# An antibody Fv against an Anaeromyxobacter MftR C-terminal domain-containing protein

Target sequence: MLDAVMIGGRELRPAPLTLRGIHALMKAGHVSKLPGYAELPDHEQLVLMVGFVAAALGVEESWLWDNVGVADFDALRRLFEGVLLASRLVGEKPEPGEAVSR

Starting Fv: VH: EVQLVESGGGLVQPGGSLRLSCAASGFTIDVYRMHWVRQAPGKGLEWVARIYAYTGTTRYADSVKGRFTISADTSKNTAYLQMNSLRAEDTAVYYCARTLDLYGKNNGLFAYWGQGTLVTVSS VL: DIQMTQSPSSLSASVGDRVTITCRASQDIYDDDRNLLAWYQQKPGKAPKLLIYWADKLRSGVPSRFSGSGSGTDFTLTISSLQPEDFATYYCQQVYSTPYTFGQGTKVEIK

Predicted starting complex, target first:
């Protein structure tokens, strides 16, 4: 299980997206940017991370922008990656020879 | 900053064993696919093994199946390659590598590499 | 297993030359709108460096003189104007399935 992180004096834990959350992210064009996200410019990566974390955890985007310091960037990244894993958004297509799970 | 540092290479006799370590920093090893790739002196690159600690799955090249074991210690953010029943043809520089991102189709895209550690299997 | 065949095995070139390296996969490595092929550069004593992924996407920080093309089974790495720092060995790699396999390498040497 993915660990909670401390950001802005709060303990935040990765959570899966709801249908409402994923729908909002799709409309914002964020979901289509997931493949290769690590190669996006830094500011685009930040926008993506804030959007996914806010939608998944029910935290206001504005709170994240105002309270995540530059020193917290790695914590935000871990939280974002946790949201992707919990939501099964990271392309879990089986390699040849792996069991397919539903 | 992502960094990978291999260690544990050295000279070993045929039939011997050796454990390689890959210490990772700048990311959490358990959520990425981690690989070992080797290169015999003067030769090309050969993928050896993969671990995905999040699901606990491993994969191996046929040339090392049954002899090598890839593992991870998430508390130390370190991957390992246990090499048993070593043969002369296992002589190589061993690199650990991390994928570009968490996306499954990028599972074999080796974006970050360590400096490598030399394993020499000789009498 | 998917076999990757590079051509040529080596070439000699001068600074400023256009260099083309080809790579052929033993099967189609296209999946979900992407050709699952990577190109690496390796200099002696150094680890390989990822240049291009998905056949034609340039990794951040890689000079724009590098480009990739091709689809299905046939792929090409092009260096439009060879620079002194580009003398190295280049590998293609399929990222479609395990075992992830590399071409045998193409050594680009100074003429």
């Amino acid at each position: 299980m993915l660990d909670a992180v401390m950001i802005g004096g709060r303990e935040l834990r990765p959570a899966p997206l709801t249908l409402r959350g994923i729908h909002a992210l799709m409309k914002a064009g964020h979901v289509s940017k997931l493949p290769g996200y690590a190669e996006l410019p830094d500011h685009e990566q930040l926008v993506l991370m804030v959007g996914f974390v806010a939608a998944a955890l029910g935290v206001e985007e504005s709170w994240l922008w105002d309270n995540v310091g530059v020193a917290d960037f790695d914590a935000l990244r871990r939280l974002f990656e946790g949201v992707l894993l919990a939501s099964r958004l990271v392309g879990e297509k089986p390699e040849p020879g792996e069991a397919v799970s539903r | 900053e992502v960094q990978l540092v291999e260690s544990g290479g050295g000279l070993v006799q045929p039939g011997g064993s050796l454990r390689l370590s890959c210490a990772a920093s700048g990311f959490t090893i358990d959520v990425y696919r981690m690989h070992w790739v080797r290169q015999a002196p003067g030769k090309g690159l050969e993928w050896v093994a993969r671990i995905y600690a999040y699901t606990g799955t491993t994969r191996y090249a046929d040339s090392v199946k049954g002899r090598f074991t890839i593992s991870a210690d998430t508390s130390k953010n370190t991957a390992y390659l246990q090499m048993n029943s070593l043969r002369a043809e296992d002589t190589a520089v061993y690199y650990c590598a991390r994928t570009l991102d968490l996306y499954g189709k990028n599972n074999g895209l080796f974006a970050y590499w360590g400096q490598g550690t030399l394993v020499t299997v000789s009498s | 297993d998917i076999q990757m065949t590079q051509s040529p095995s080596s070439l000699s070139a001068s600074v400023g030359d256009r260099v083309t390296i080809t790579c052929r996969a033993s099967q189609d490595i296209y999946d979900d709108d992407r050709n699952l092929l990577a190109w690496y550069q390796q200099k002696p004593g150094k680890a390989p460096k990822l240049l291009i992924y998905w056949a034609d996407k340039l990794r951040s920080g890689v000079p724009s003189r590098f480009s990739g093309s091709g689809s299905g089974t046939d792929f090409t790495l092009t260096i439009s104007s060879l620079q002194p720092e580009d003398f190295a060995t280049y590998y293609c790699q399929q990222v479609y399935s395990t075992p992830y396999t590399f071409g045998q390498g193409t050594k680009v040497e100074i003429k």

The site spans the target's N-terminus, the stretch from L34 to E39, a helix carrying E81 and L85, and the loop from V90 to E98. Antibody residues take the prefix H: (heavy) or L: (light), target residues take none, and numbering is sequential along each chain. All structures and effects here come from a prediction model, and real binding may differ.

Each variant is compared with its parent, the best design so far.

## The heavy-chain CDR3

Is predicted binding increased, decreased or unchanged by L to I at position H:100? Essentially unchanged, so the parent stays. Both isomers rest against E39, suggesting that either shape serves, although some contacts elsewhere disappear, including the salt bridge from H:R50 to E95.

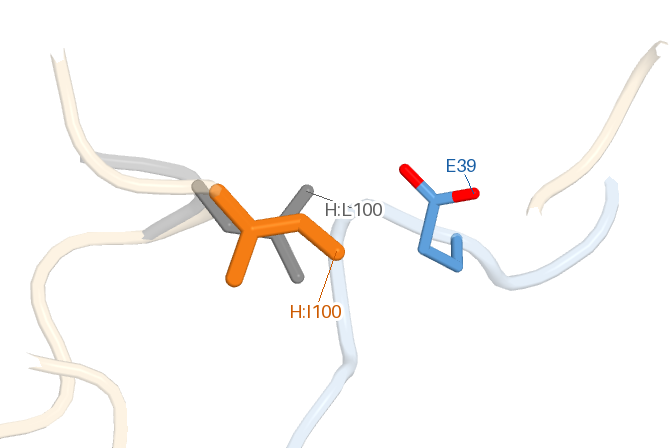
L to I at H:100 beside E39, with the old side chain gray, the new one orange and target residues blue. In every panel, a dashed line is a polar contact in that particular model; the text goes by what most predictions agree on, which may be fewer bonds.

Which way does predicted affinity move with R to P at position H:33, D to N at H:101 and N to Y at H:106? Sharply downward. In the parent, H:R33 has no stable contact, H:D101 lies against Y37 and H:N106 grazes G36. The variant cannot be placed reliably, and no single change can be blamed.

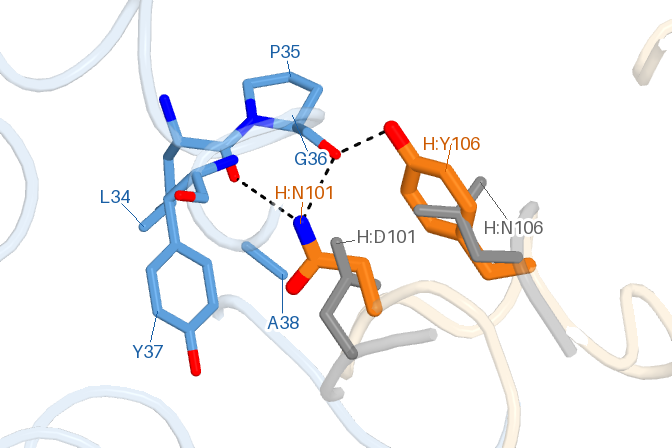
D to N at H:101 and N to Y at H:106, with target residues L34 to A38.

Do D to G at position H:101 and N to Y at H:107 damage binding? They do; predicted binding suffers badly. The old residues touch Y37 and hydrogen-bond to E95, respectively, while the new arrangement is uncertain. Glycine may loosen the loop, or tyrosine crowd it.

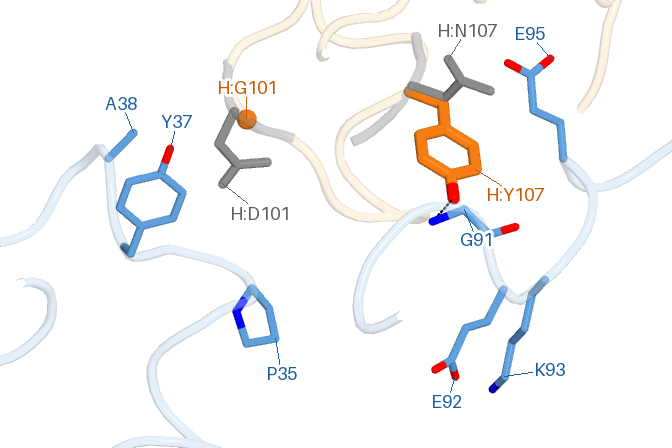
D to G at H:101 and N to Y at H:107, near Y37 and E95.

Would a variant with D to P at position H:101 outcompete the parent? No, it is predicted to lose. No dependable pose emerges to show what becomes of the Y37 contact. Proline removes a carboxylate and a backbone NH, so the loop may need aspartate to hold its shape.

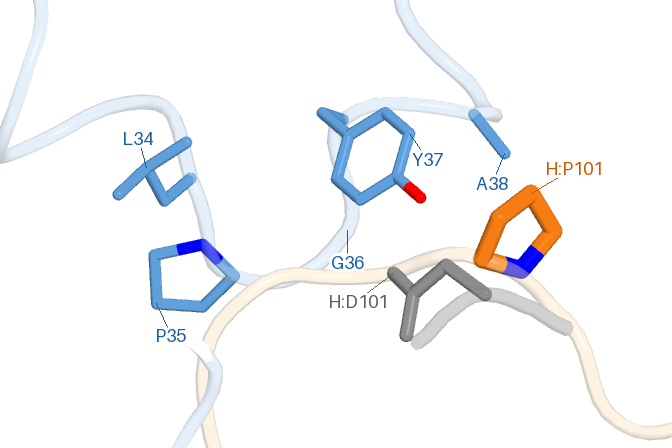
D to P at H:101, laid onto the parent's pose beside L34 to A38.

How is predicted binding affected by L to G at position H:100, D to F at H:101 and R to L at L:34? It is greatly decreased. The original residues meet E39, Y37 and P35, respectively, and the variant finds no clear placement. Like every other replacement of H:D101, this one is dropped, though only proline is tested alone.

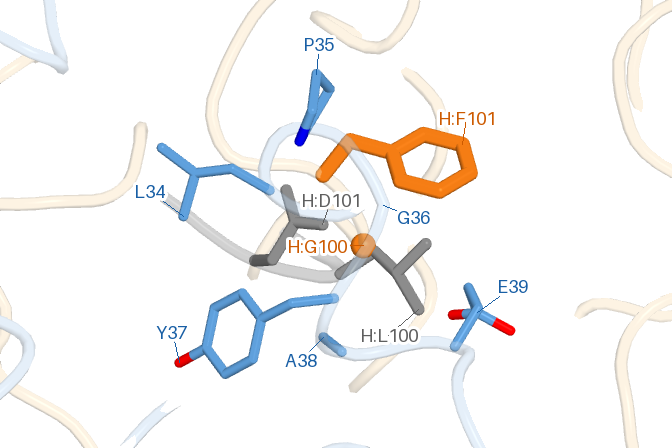
L to G at H:100 and D to F at H:101, with L34 to E39.

## The loop from G91 to P96

Where does predicted affinity go with S to D at position L:97? It stays about level, and the parent is retained. Serine only brushes P96, and aspartate finds no lasting partner. L:Y96 gains a backbone hydrogen bond to K93, without evident benefit.

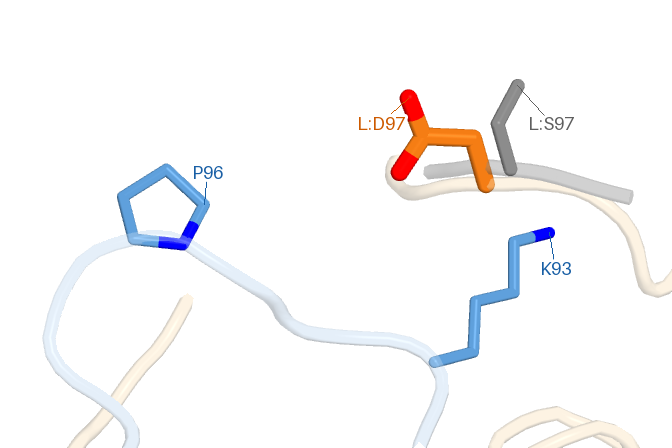
S to D at L:97, near K93 and P96.

Does G to S at position H:104 harm binding? It doesn't; predicted binding improves, and this becomes the parent. Either residue only skims G91. Elsewhere, H:D30 gains a salt bridge to R78 and H:V31 reaches L2, while H:N107 loses its bond to E95. Serine may act indirectly, by restricting a flexible loop.

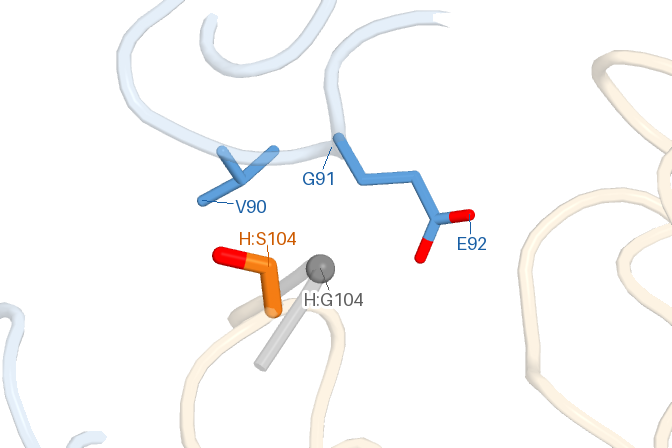
G to S at H:104, beside V90, G91 and E92.

Would R to W at position H:33 let a variant beat the parent? Yes, plausibly, by the prediction, and the change is kept. Arginine makes only glancing contact with G91 and E92, whereas tryptophan settles against both. A flat ring probably suits the backbone that glycine leaves exposed. L:T98 also gains a hydrogen bond to E95.

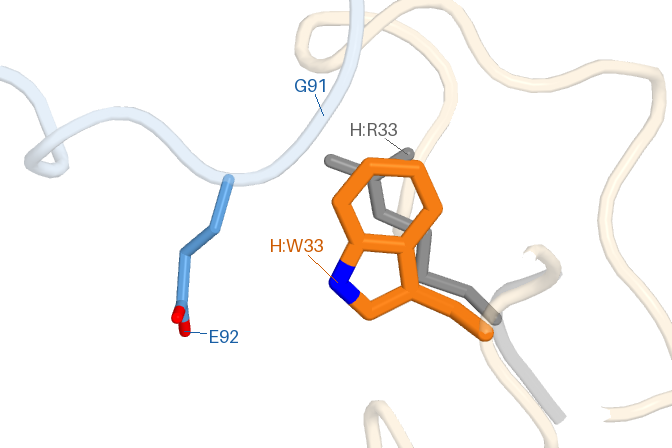
R to W at H:33, against G91 and E92.

Is predicted binding raised, lowered or unaltered by D to S at position L:31 and Y to S at L:96? Much lowered. Both original side chains lie against P96, and the variant's pose is unresolved. The serines may be too small to cradle the proline ring, though their effects cannot be separated.

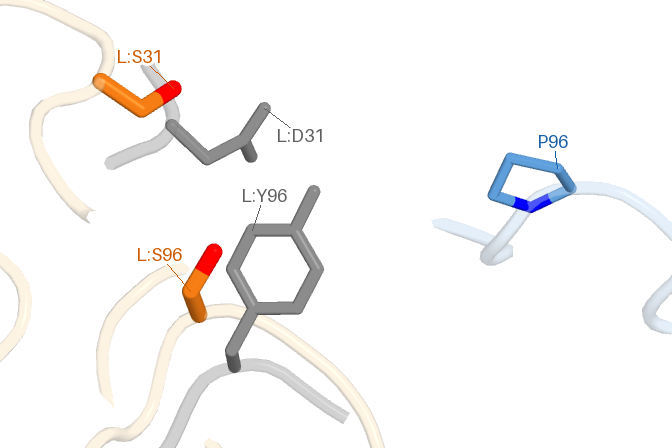
D to S at L:31 and Y to S at L:96, around P96.

## The surface around L85 and V90

In which direction does predicted affinity shift with W to N at position H:33, L to F at H:100 and L to V at H:102? Steeply down, with no trustworthy pose. The changes remove the ring covering G91 and E92, add bulk beside E39, and shorten a leucine that touches E81 and V90. Any of these could contribute.

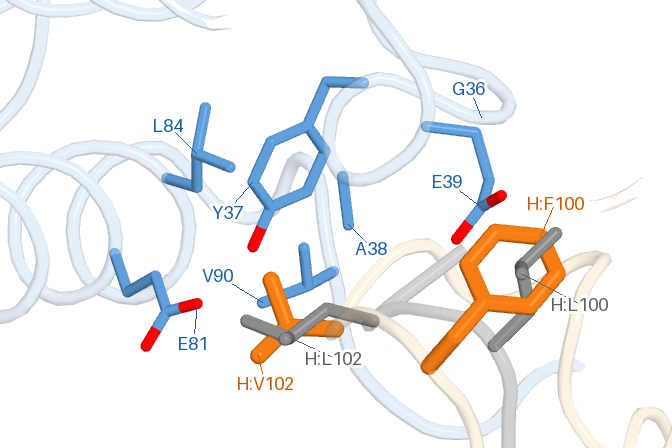
L to F at H:100 and L to V at H:102, near E39, E81 and V90.

Is binding hurt by R to K at position H:59, L to G at H:102 and R to H at L:34? It is, severely, in the prediction. In the parent, H:R59 forms salt bridges with E95 and E98, H:L102 meets E81 and V90, and L:R34 lies against P35. The variant's placement is uncertain; losing the leucine's hydrophobic bulk is one possible cause.

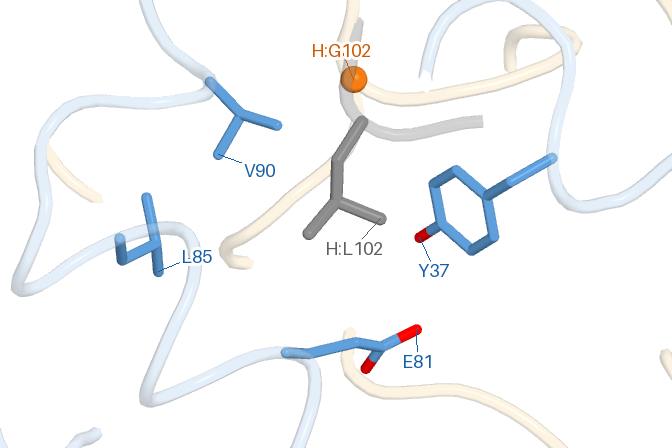
L to G at H:102, among Y37, E81, L85 and V90.

Could a variant with Y to V at position H:54 and Y to F at H:103 outcompete the parent? No, it is expected to lose by a wide margin. Valine keeps L85 but gives up the tyrosine's contact with L2 and hydrogen bond to the M1 backbone. Phenylalanine keeps P35 and adds L34, L84 and V90. The weaker hold on the N-terminus may outweigh those additions, but neither change is tested alone.

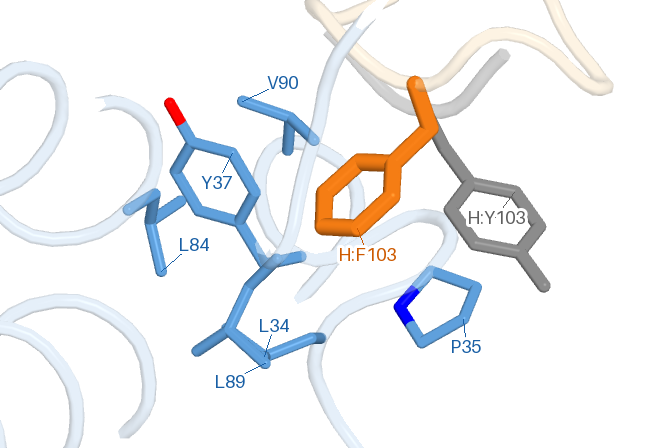
Y to F at H:103, near L34, P35, L84 and V90.

## Around E95

What does N to Y at position H:107, on its own, do to predicted binding? It decreases it. Asparagine has no stable contact in this parent, and tyrosine adds a hydrogen bond to the K93 backbone. However, H:D30 loses R78 and H:V31 loses L2, suggesting that the larger ring shifts the whole fit.

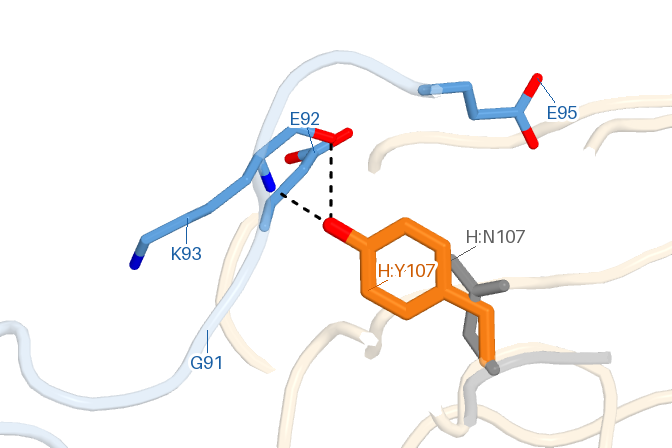
N to Y at H:107, beside G91, E92, K93 and E95.

Which way do V to T at position L:95 and T to S at L:98 move predicted affinity? Upward, and both are carried forward. Neither residue at L:95 holds a target contact. Serine at L:98 preserves the backbone and side-chain hydrogen bonds to E95, and L:Y100 gains one to the same glutamate. Dropping threonine's methyl may make room, although the credit belongs to the pair.

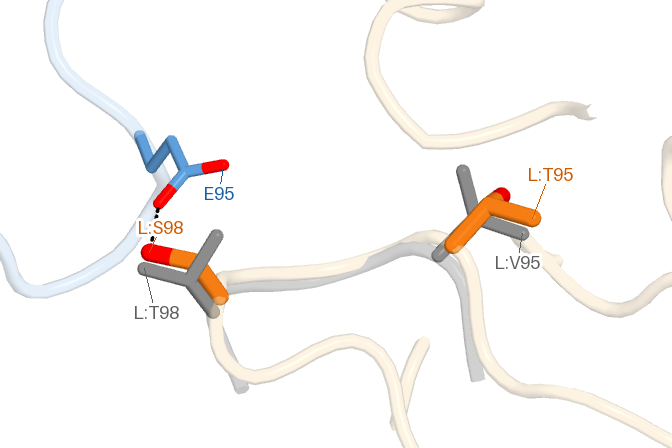
V to T at L:95 and T to S at L:98, with E95.

## The heavy-chain CDR1 and CDR2

Do D to F at position H:30, V to H at H:31 and T to S at H:57 impair binding? They don't; predicted binding improves, giving a new parent. Phenylalanine trades the R78 salt bridge for contact with hydrophobic M1 and L2. Histidine leaves valine's partner L2 to lie along R78, E81 and L85, hydrogen-bonding to E81. Serine keeps threonine's hydrogen bond to E92, and H:R50 gains a salt bridge there. Broader coverage probably helps, but no change is isolated.

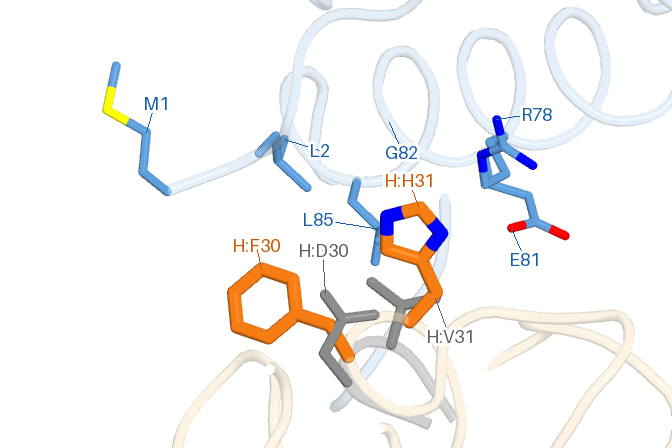
D to F at H:30 and V to H at H:31, near M1, L2, R78, E81 and L85.

Would a variant with Y to W at position H:32 win against the parent? No, the model expects it to lose. Tryptophan still touches E81 but loses tyrosine's hydrogen bond to it, and H:L102 parts from L85. The hydroxyl appears more useful here than a larger ring.

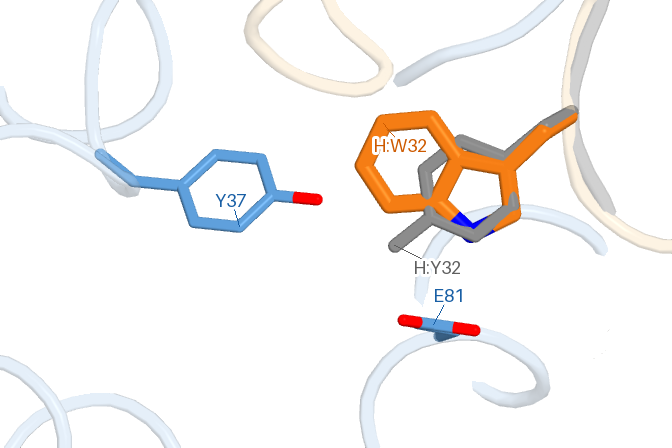
Y to W at H:32, near Y37 and E81.

## The whole interface

The best design is therefore the parent carrying H:F30, H:H31, H:W33, H:S57, H:S104, L:T95 and L:S98. It is predicted to bind far better than the starting Fv, with a confidently modelled interface.

Its sequence: VH: EVQLVESGGGLVQPGGSLRLSCAASGFTIFHYWMHWVRQAPGKGLEWVARIYAYTGSTRYADSVKGRFTISADTSKNTAYLQMNSLRAEDTAVYYCARTLDLYSKNNGLFAYWGQGTLVTVSS VL: DIQMTQSPSSLSASVGDRVTITCRASQDIYDDDRNLLAWYQQKPGKAPKLLIYWADKLRSGVPSRFSGSGSGTDFTLTISSLQPEDFATYYCQQTYSSPYTFGQGTKVEIK

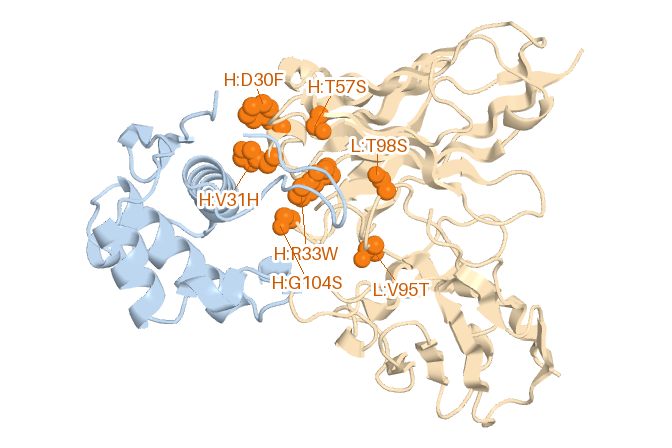
The whole final complex, with the target pale blue, the binder pale orange and side chains that differ from the start as orange spheres.

The predictions favor aromatic cover for M1, L2 and L85 from H:F30 and H:Y54, and tryptophan at H:33 over G91 and E92. They favor hydrogen-bond donors for the glutamates: H:H31 and H:Y32 at E81, H:S57 at E92, and L:S98 and L:Y100 at E95. Arginines at H:50, H:59 and L:59 complement the acidic surface, while L:Y96 covers P96.

In the heavy-chain CDR3, they favor leucine or isoleucine at H:100, aspartate at H:101, leucine at H:102 and serine at H:104. They disfavor proline at H:101, tryptophan at H:32 and tyrosine at H:107. Shrinking H:W33, H:Y54, H:L102 or L:Y96 also looks best avoided, though that evidence comes only from combined changes.